The target was a HotDog ACOT-type domain-containing protein: MTGSDTNLLGTVHGGVIMKLVDDAAGAVAGRHSEGPAVTASMDEMAFLEPVRVGDLVHVKAQVNWTGRSSMEIGVRVLAERWNESTPATQVGSAYLVFAAVDADGKPRPVPPVIPESERDKRRYQEAEIRRTHRLARRRAIKELRAKRTDEGSEHDGRR

The starting design was an 82-residue minibinder: MSEEVKGIPQLIFVNGELLEYYRYENGKLVEKRIIIPLDKVKSKPSAPFEVEIVQFFLPESLLPILPEIADAYIERVKRENQ

This is the structural model for those sequences.
């Protein structure tokens, strides 16, 4: 329930879950791109419920979207008690961007994912929305920083 | 190693099929089984696939029966996939 303050009392630290998320996403990215892939960013990570000692945790990852040398990997985290027959419940989610690279660290092409089911198509469309907003946010911040630099330079030239 | 790893095993599935199984004791790898290497997994062309990592987080009192708990889970997955 309010497990973050009780990590010393039997909850699993969020960093442990994050590592599993990255491991699962990396395995997907490497297999799909048929070679090395590295985490480029974590677009979103949500912790919905604490994970506790006594849990069996499922970390499920799939490719949502592909660019030329990049992929978005969607990850769901579910938990169930090791000794209960209740269904697993979702306790977290994440969306990560991976870049396919060669041995020199340069971009490497990625085979396109082709959505088949309605769920695959929805995941692809949602990934495009996340990408659009991520790029727009990055651009807006970059423009703001360039404006502040120009304004500072003009003021330094005056009394 | 970290104390947080005491709840091994860790299982890796692709599309519901068990590929790899790892078991650690006191941070040291003590058992590794490669059932199907990841690079040998057949997939439909163009179809997305799912990788699943299953991680047990068990108290120390259950470590002696951890292999039995893991094997029971593996059998459950096999039954559910038929």
């Amino acid at each position: 329930m309010t497990g973050s303050d009780t990590n010393l009392l039997g909850t699993v630290h969020g960093g442990v879950i994050m590592k599993l998320v990255d491991d699962a996403a990396g395995a997907v990215a490497g297999r799909h791109s048929e070679g090395p892939a590295v985490t480029a960013s974590m677009d979103e990570m949500a912790f919905l419920e604490p994970v506790r000692v006594g849990d069996l945790v499922h970390v499920k990852a799939q490719v949502n979207w592909t660019g030329r040398s990049s992929m978005e990997i969607g990850v769901r985290v579910l938990a169930e008690r090791w000794n209960e027959s209740t269904p697993a419940t979702q306790v977290g989610s994440a969306y990560l961007v991976f870049a396919a690279v060669d041995a020199d660290g340069k971009p490497r092409p990625v085979p396109p994912v082709i959505p088949e089911s309605e769920r695959d198509k929805r995941r692809y469309q949602e990934a495009e929305i996340r990408r659009t907003h991520r790029l727009a946010r990055r651009r807006a911040i970059k423009e703001l920083r360039a404006k502040r630099t120009d304004e500072g330079s003009e003021h330094d030239g005056r009394r | 190693m970290s104390e947080e790893v005491k709840g091994i095993p860790q299982l890796i599935f692709v599309n519901g099929e068990l590929l790899e199984y790892y078991r650690y004791e006191n941070g040291k790898l003590v058992e590794k089984r490669i059932i199907i290497p990841l690079d040998k997994v057949k997939s439909k062309p163009s179809a997305p696939f799912e990788v699943e990592i299953v991680q047990f987080f068990l108290p120390e009192s259950l470590l002696p029966i951890l292999p039995e708990i893991a094997d029971a889970y593996i059998e459950r997955v096999k039954r559910e996939n038929q």

At the site, the binder's fourth strand paired with the target backbone from Gly54 to Ala61 and laid side chains against the target helix spanning Val16 to His32. The preceding binder loop reached target Arg31 and Ile114, while the binder's helix lay near target Trp82. All structures and outcomes were computed rather than measured, with each effect drawn from a comparison of predicted interfaces.

Trial 1 altered the binder by E50Q+E52Q. Both glutamates lay against target Lys60; Glu50 also formed a salt bridge with target Arg76, and Glu52 a hydrogen bond with target His58. The predicted grip loosened. The glutamines kept every contact except the salt bridge, whose loss was the likely cost.

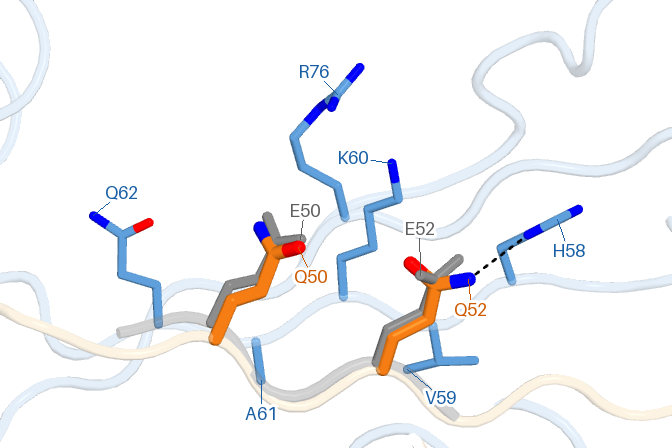
E50Q+E52Q, with old side chains gray, new ones orange and target residues, including His58, Lys60 and Arg76, blue. Here and below, any dashes link polar atoms that lie close in one sampled model; a bond that most other predictions lack is treated as absent in the text.

In trial 2, D39I replaced a loop aspartate that grazed target Arg31. The modelled binder appeared to bind about as tightly. Isoleucine found no lasting contact, and the starting design remained the running best.

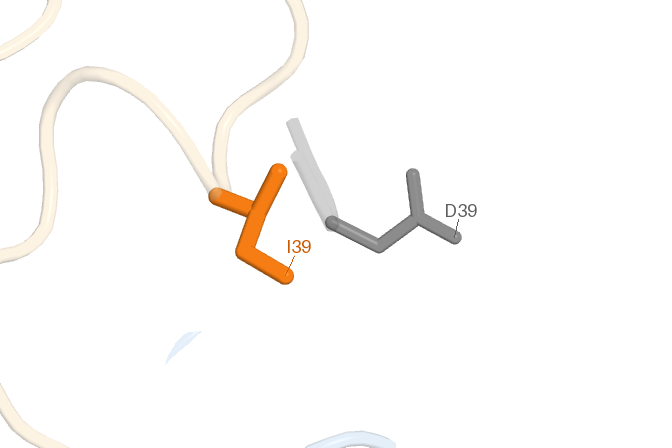
D39I, with the old binder laid onto the new pose.

Trial 3 made Q55L at a strand glutamine that touched target Leu20 and paired with target Val57. This binder was expected to bind less avidly than the running best. Leucine kept both contacts, leaving no local explanation, although binder Val41 lost its backbone hydrogen bond to target Arg31.

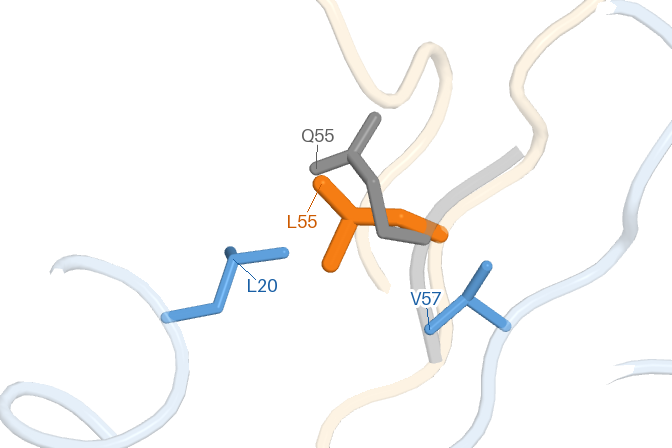
Q55L beside target Leu20 and Val57.

Trial 4 introduced P48S, replacing a loop proline that rested on target Val113 and Asp120. The predicted grip tightened, and this design became the running best. Serine only brushed the target, but binder Ser46 gained a hydrogen bond to target Glu116, and binder Ala47 bonded to the backbone of target Ile114 and met target Asp120. Removing the rigid ring probably let the loop settle.

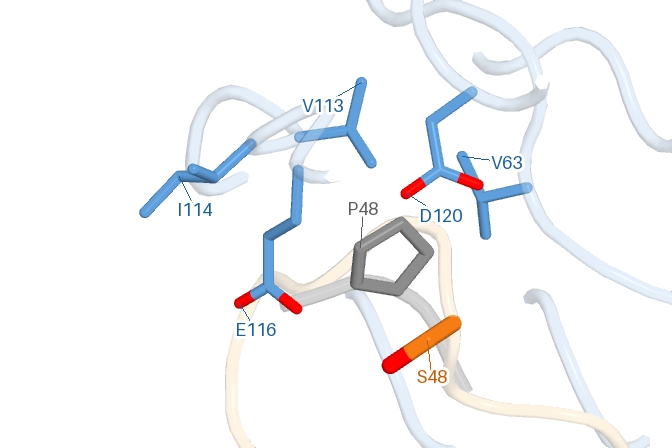
P48S near target Val113, Ile114, Glu116 and Asp120.

In trial 5, L58D replaced a loop leucine lying against target Gly54 and Trp82. The binder appeared to bind less tightly in the prediction. Aspartate lost the tryptophan contact, suggesting that this aromatic surface preferred a nonpolar partner.

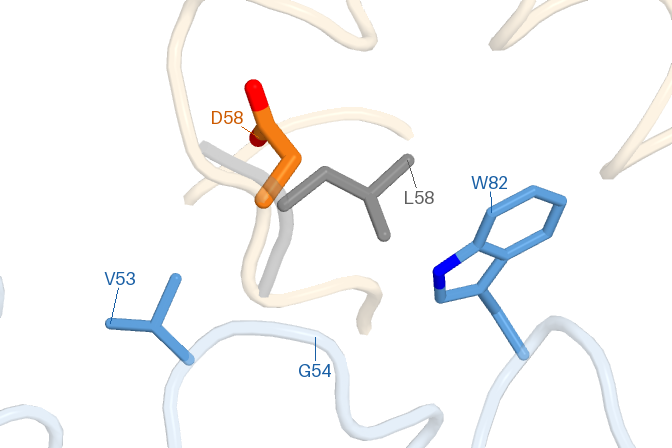
L58D near target Val53, Gly54 and Trp82.

Trial 6 made V51L+F56V in the pairing strand, where binder Val51 touched target Ala27 and Val28, and binder Phe56 touched target Leu56. Predicted binding was less avid than for the running best. Leucine additionally reached target Ala24, and valine still met target Leu56. Crowding at position 51 or reduced coverage at 56 could have been responsible.

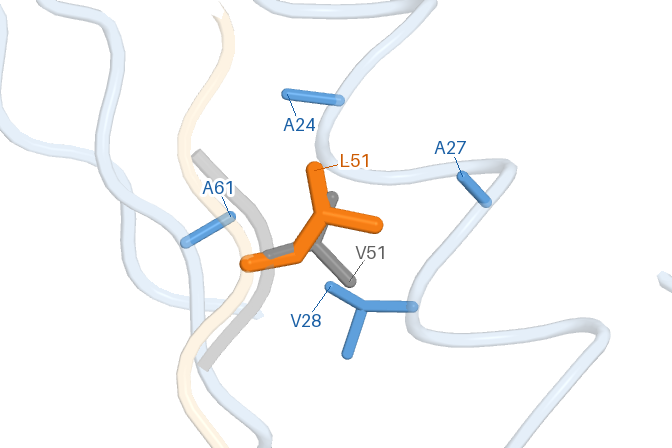
V51L beside target Ala24, Ala27, Val28 and Ala61.

Trial 7 altered the loop by V41P+P45Y. The backbone of Val41 had bonded to target Arg31, and that of Pro45 to target Ile114. The computed grip loosened. Tyrosine added contacts with target His32, Glu34 and Pro111, but the new proline made no steady contact, and binder Leu38 and Ser43 no longer rested on target Arg31. These losses may have outweighed the gains.

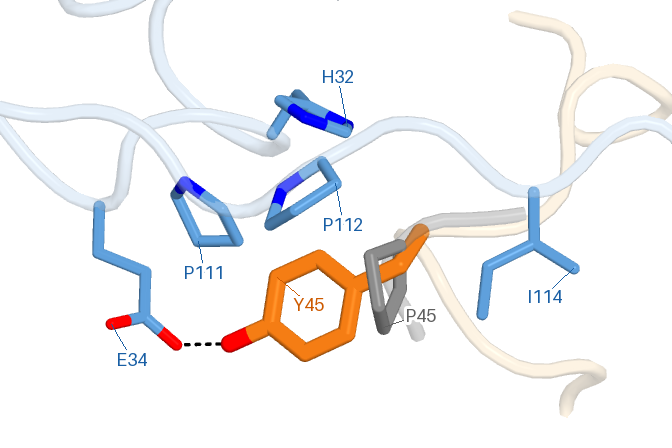
P45Y near target His32, Glu34, Pro111 and Ile114.

In trial 8, V41D+F57A changed the same valine and a strand phenylalanine nestled among target Val12, Val16, Ile17, Leu20 and Val57. The modelled binder appeared to bind far less tightly. Alanine kept the backbone pairing but lost all the hydrophobic packing, while aspartate lost the bond to target Arg31. Either loss could have contributed.

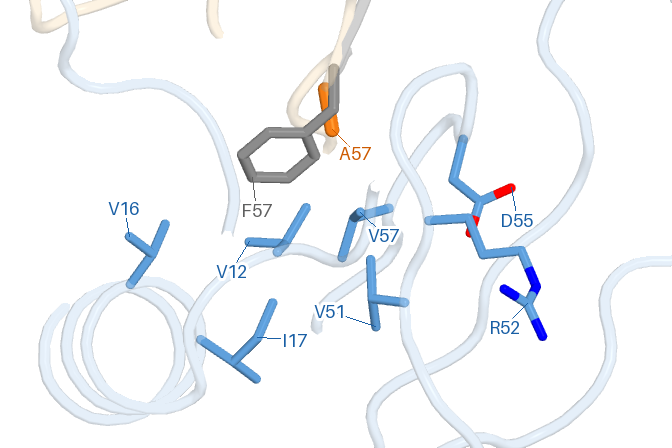
F57A among target Val12, Val16, Ile17 and Val57.

Trial 9 made F49L+I53V, where Phe49 touched target Arg31 and Ile53 touched target Asp23 and Ala24. This binder was expected to bind far less avidly than the running best. Leucine met target Val28, Arg31 and His32, but the shorter valine lost target Asp23, and binder Leu38 and Ser43 lost contacts with the same helix. A poorer fit along it was plausible, though neither mutation was isolated.

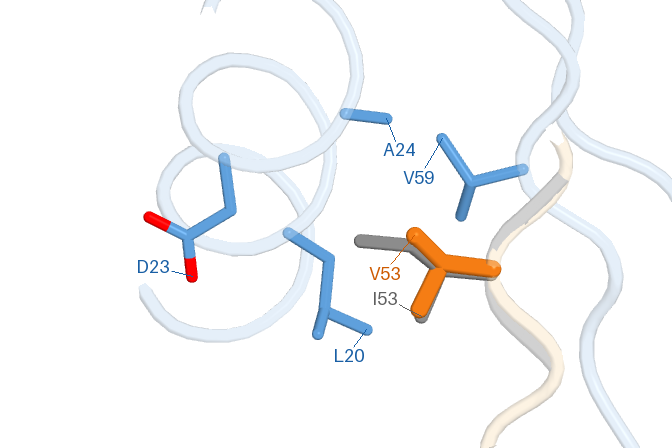
I53V beside target Leu20, Asp23, Ala24 and Val59.

Trial 10 introduced K32S+P45G. Binder Lys32, in the third strand, had no stable target contact, while Pro45 lay against target Ile114 and bonded to its backbone. The predicted grip tightened, and both mutations were carried forward. Ser32 stayed off the interface, glycine kept the bond, and binder Asp39 gained a backbone hydrogen bond to target Arg31, although other loop contacts lapsed. Added flexibility may have helped, but the two effects were not separated.

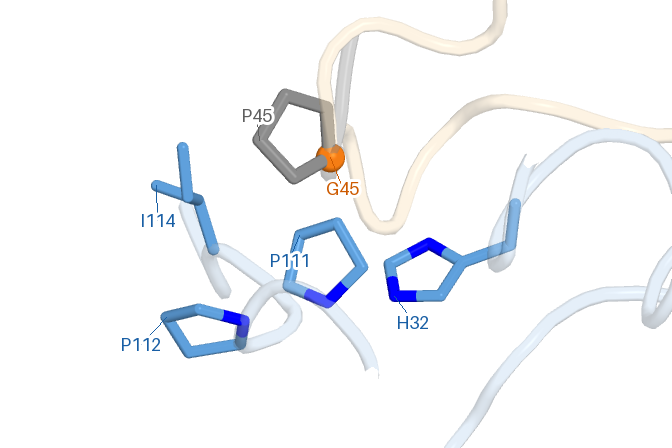
P45G near target His32, Pro111, Pro112 and Ile114.

In trial 11, G45Q+A47W replaced two small loop residues bonded to the backbone of target Ile114; Ala47 also touched target Asp120. The modelled binder appeared to bind far less tightly. Tryptophan lay on target Val113, Ile114, Pro115 and Asp120, but both backbone bonds disappeared, as did that from binder Asp39 to target Arg31. The added bulk probably displaced the loop.

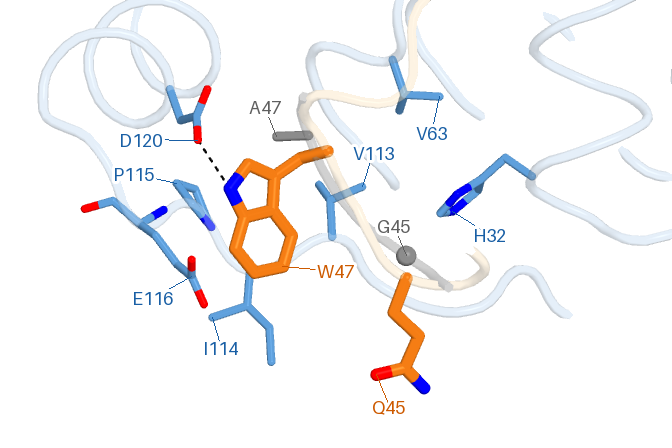
G45Q+A47W near target Val113, Ile114, Pro115 and Asp120.

Trial 12 made S43T at a loop serine that skimmed target Arg31 and His32. Predicted binding was far less avid than for the running best. Threonine settled against target Arg31, which lost its bond to binder Asp39. The branched side chain may have shifted the loop, but the contacts hardly explained so large a decline.

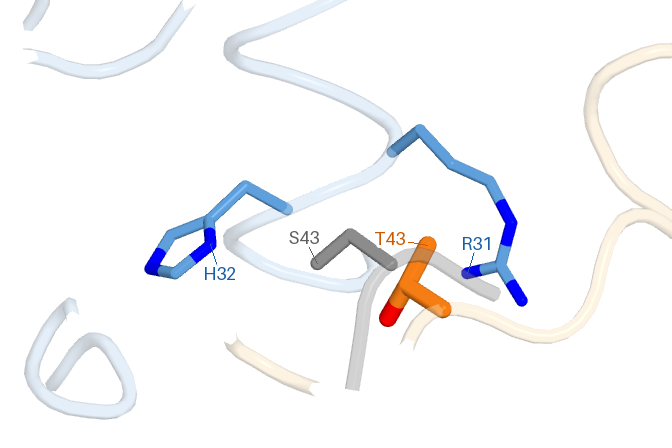
S43T beside target Arg31 and His32.

Trial 13 altered the binder by E50F+R76Y. Binder Glu50 had formed a salt bridge with target Arg76, and the binder's own helical Arg76 another with target Glu80. The computed grip loosened sharply. Phenylalanine still lay on target Lys60, while tyrosine made no lasting contact. Losing both charge pairs was the likely cause.

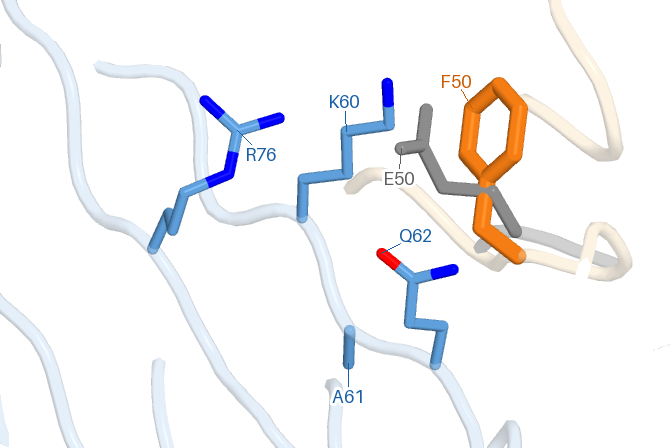
E50F near target Lys60, Gln62 and Arg76.

In trial 14, M1V+L66A changed the binder's first residue and a helix leucine, neither in steady contact with the target. The modelled binder appeared to bind more tightly and became the running best. Val1 grazed target Leu20, Ala66 stayed clear, and binder Phe57 gained contact with target Val51. These small changes offered no firm explanation.

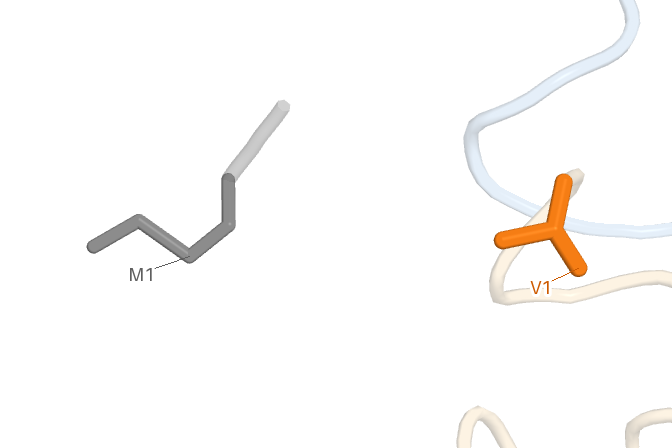
M1V, with the old binder laid onto the new pose.

Trial 15 made V41D alone, at the valine whose backbone bonded to target Arg31. This binder was expected to bind far less avidly than the running best. Binder positions 39 and 41 both lost their bonds to that arginine, while binder Ile34 and Ile36 met the target helix, suggesting a rearranged loop. The decline in trial 8 therefore could not be assigned to F57A alone.

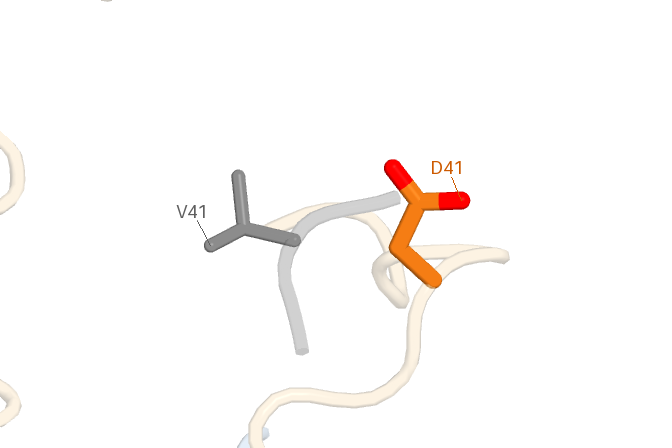
V41D, with the old binder laid onto the new pose.

Trial 16 introduced Y73H at a helix tyrosine resting on target Leu56 and His58. The predicted grip stayed about as it was, and the mutation was not retained. Histidine kept only the leucine contact, while binder Ser46 and Ala47 gained hydrogen bonds elsewhere. The lost contact was perhaps minor, or offset by those gains.

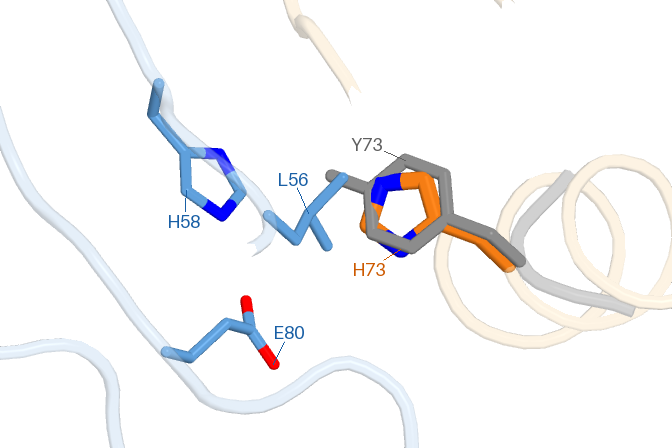
Y73H near target Leu56, His58 and Glu80.

In trial 17, E4Y+A47Y replaced a glutamate without steady target contact and the alanine touching target Asp120. The binder appeared to bind less tightly in the prediction. Tyr4 stayed free and Tyr47 made broad contact, including with target Asn64, Pro115 and Arg123, but binder Gly45 lost its backbone bond to target Ile114. As in trial 11, bulk may have disturbed the loop's pairing.

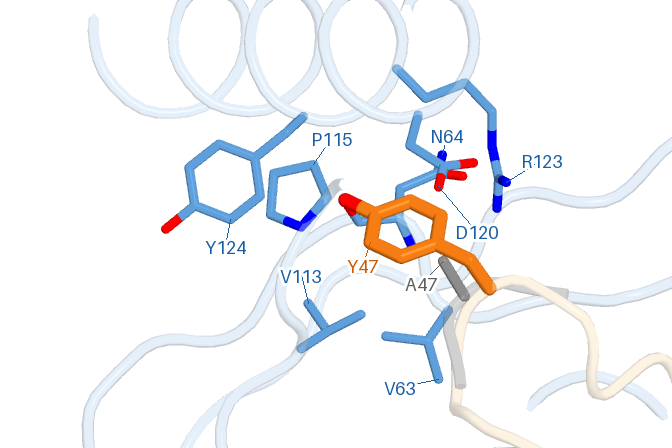
A47Y among target Asn64, Val113, Pro115, Asp120 and Arg123.

Trial 18 made E3D+E52A. Glu3 had no lasting contact, while Glu52 bonded to target His58 and touched target Lys60. This binder was expected to bind about as avidly as the running best, which it did not replace. Asp3 stayed free, and alanine kept only the lysine contact. The hydrogen bond thus seemed dispensable, pointing to E50Q as the likelier cost in trial 1.

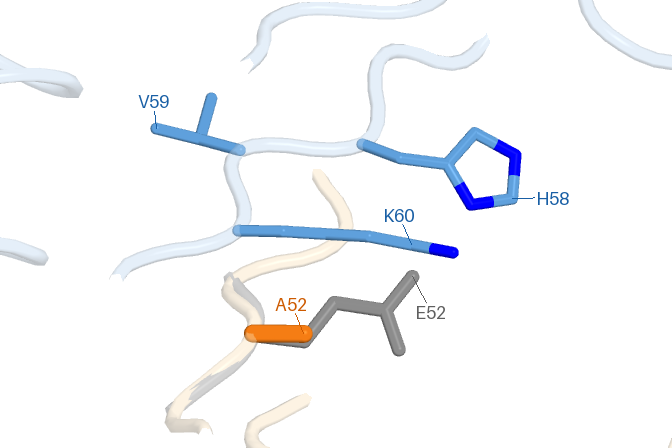
E52A beside target His58, Val59 and Lys60.

The best design overall carried M1V+K32S+P45G+P48S+L66A and was predicted to bind far better than the start, with a confidently modelled interface: VSEEVKGIPQLIFVNGELLEYYRYENGKLVESRIIIPLDKVKSKGSASFEVEIVQFFLPESLLPIAPEIADAYIERVKRENQ

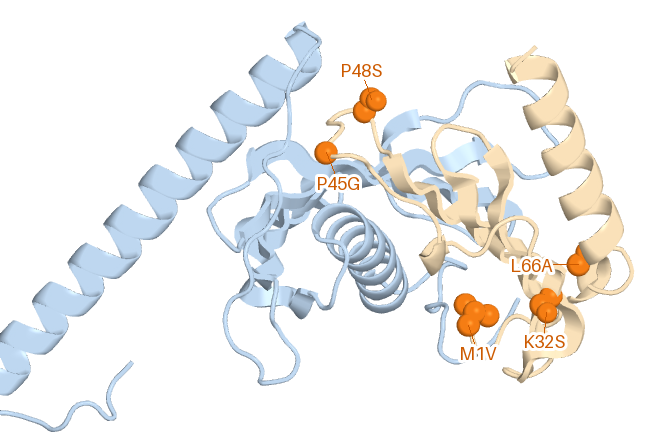
The final complex, with the target pale blue, the binder pale orange and side chains differing from the start as orange spheres.

Overall, the predictions favored a binder strand paired with the target's strand edge, with binder Val51, Ile53 and Phe57 supplying fitted nonpolar side chains, although these were only tested in paired mutations. They also favored glutamine over leucine at binder position 55, nonpolar Leu58 against target Trp82, and charged binder Glu50 and Arg76 opposite target Arg76 and Glu80.

In the binder loop, they favored keeping Val41 and Ser43 near target Arg31, and small residues at 45, 47 and 48, which seemed to let the backbone approach target Ile114. The changes to avoid were added loop bulk, aspartate at binder position 41 or 58, and removal of the salt bridges. Extra side-chain contact did not rescue predicted binding where the loop lost backbone hydrogen bonds.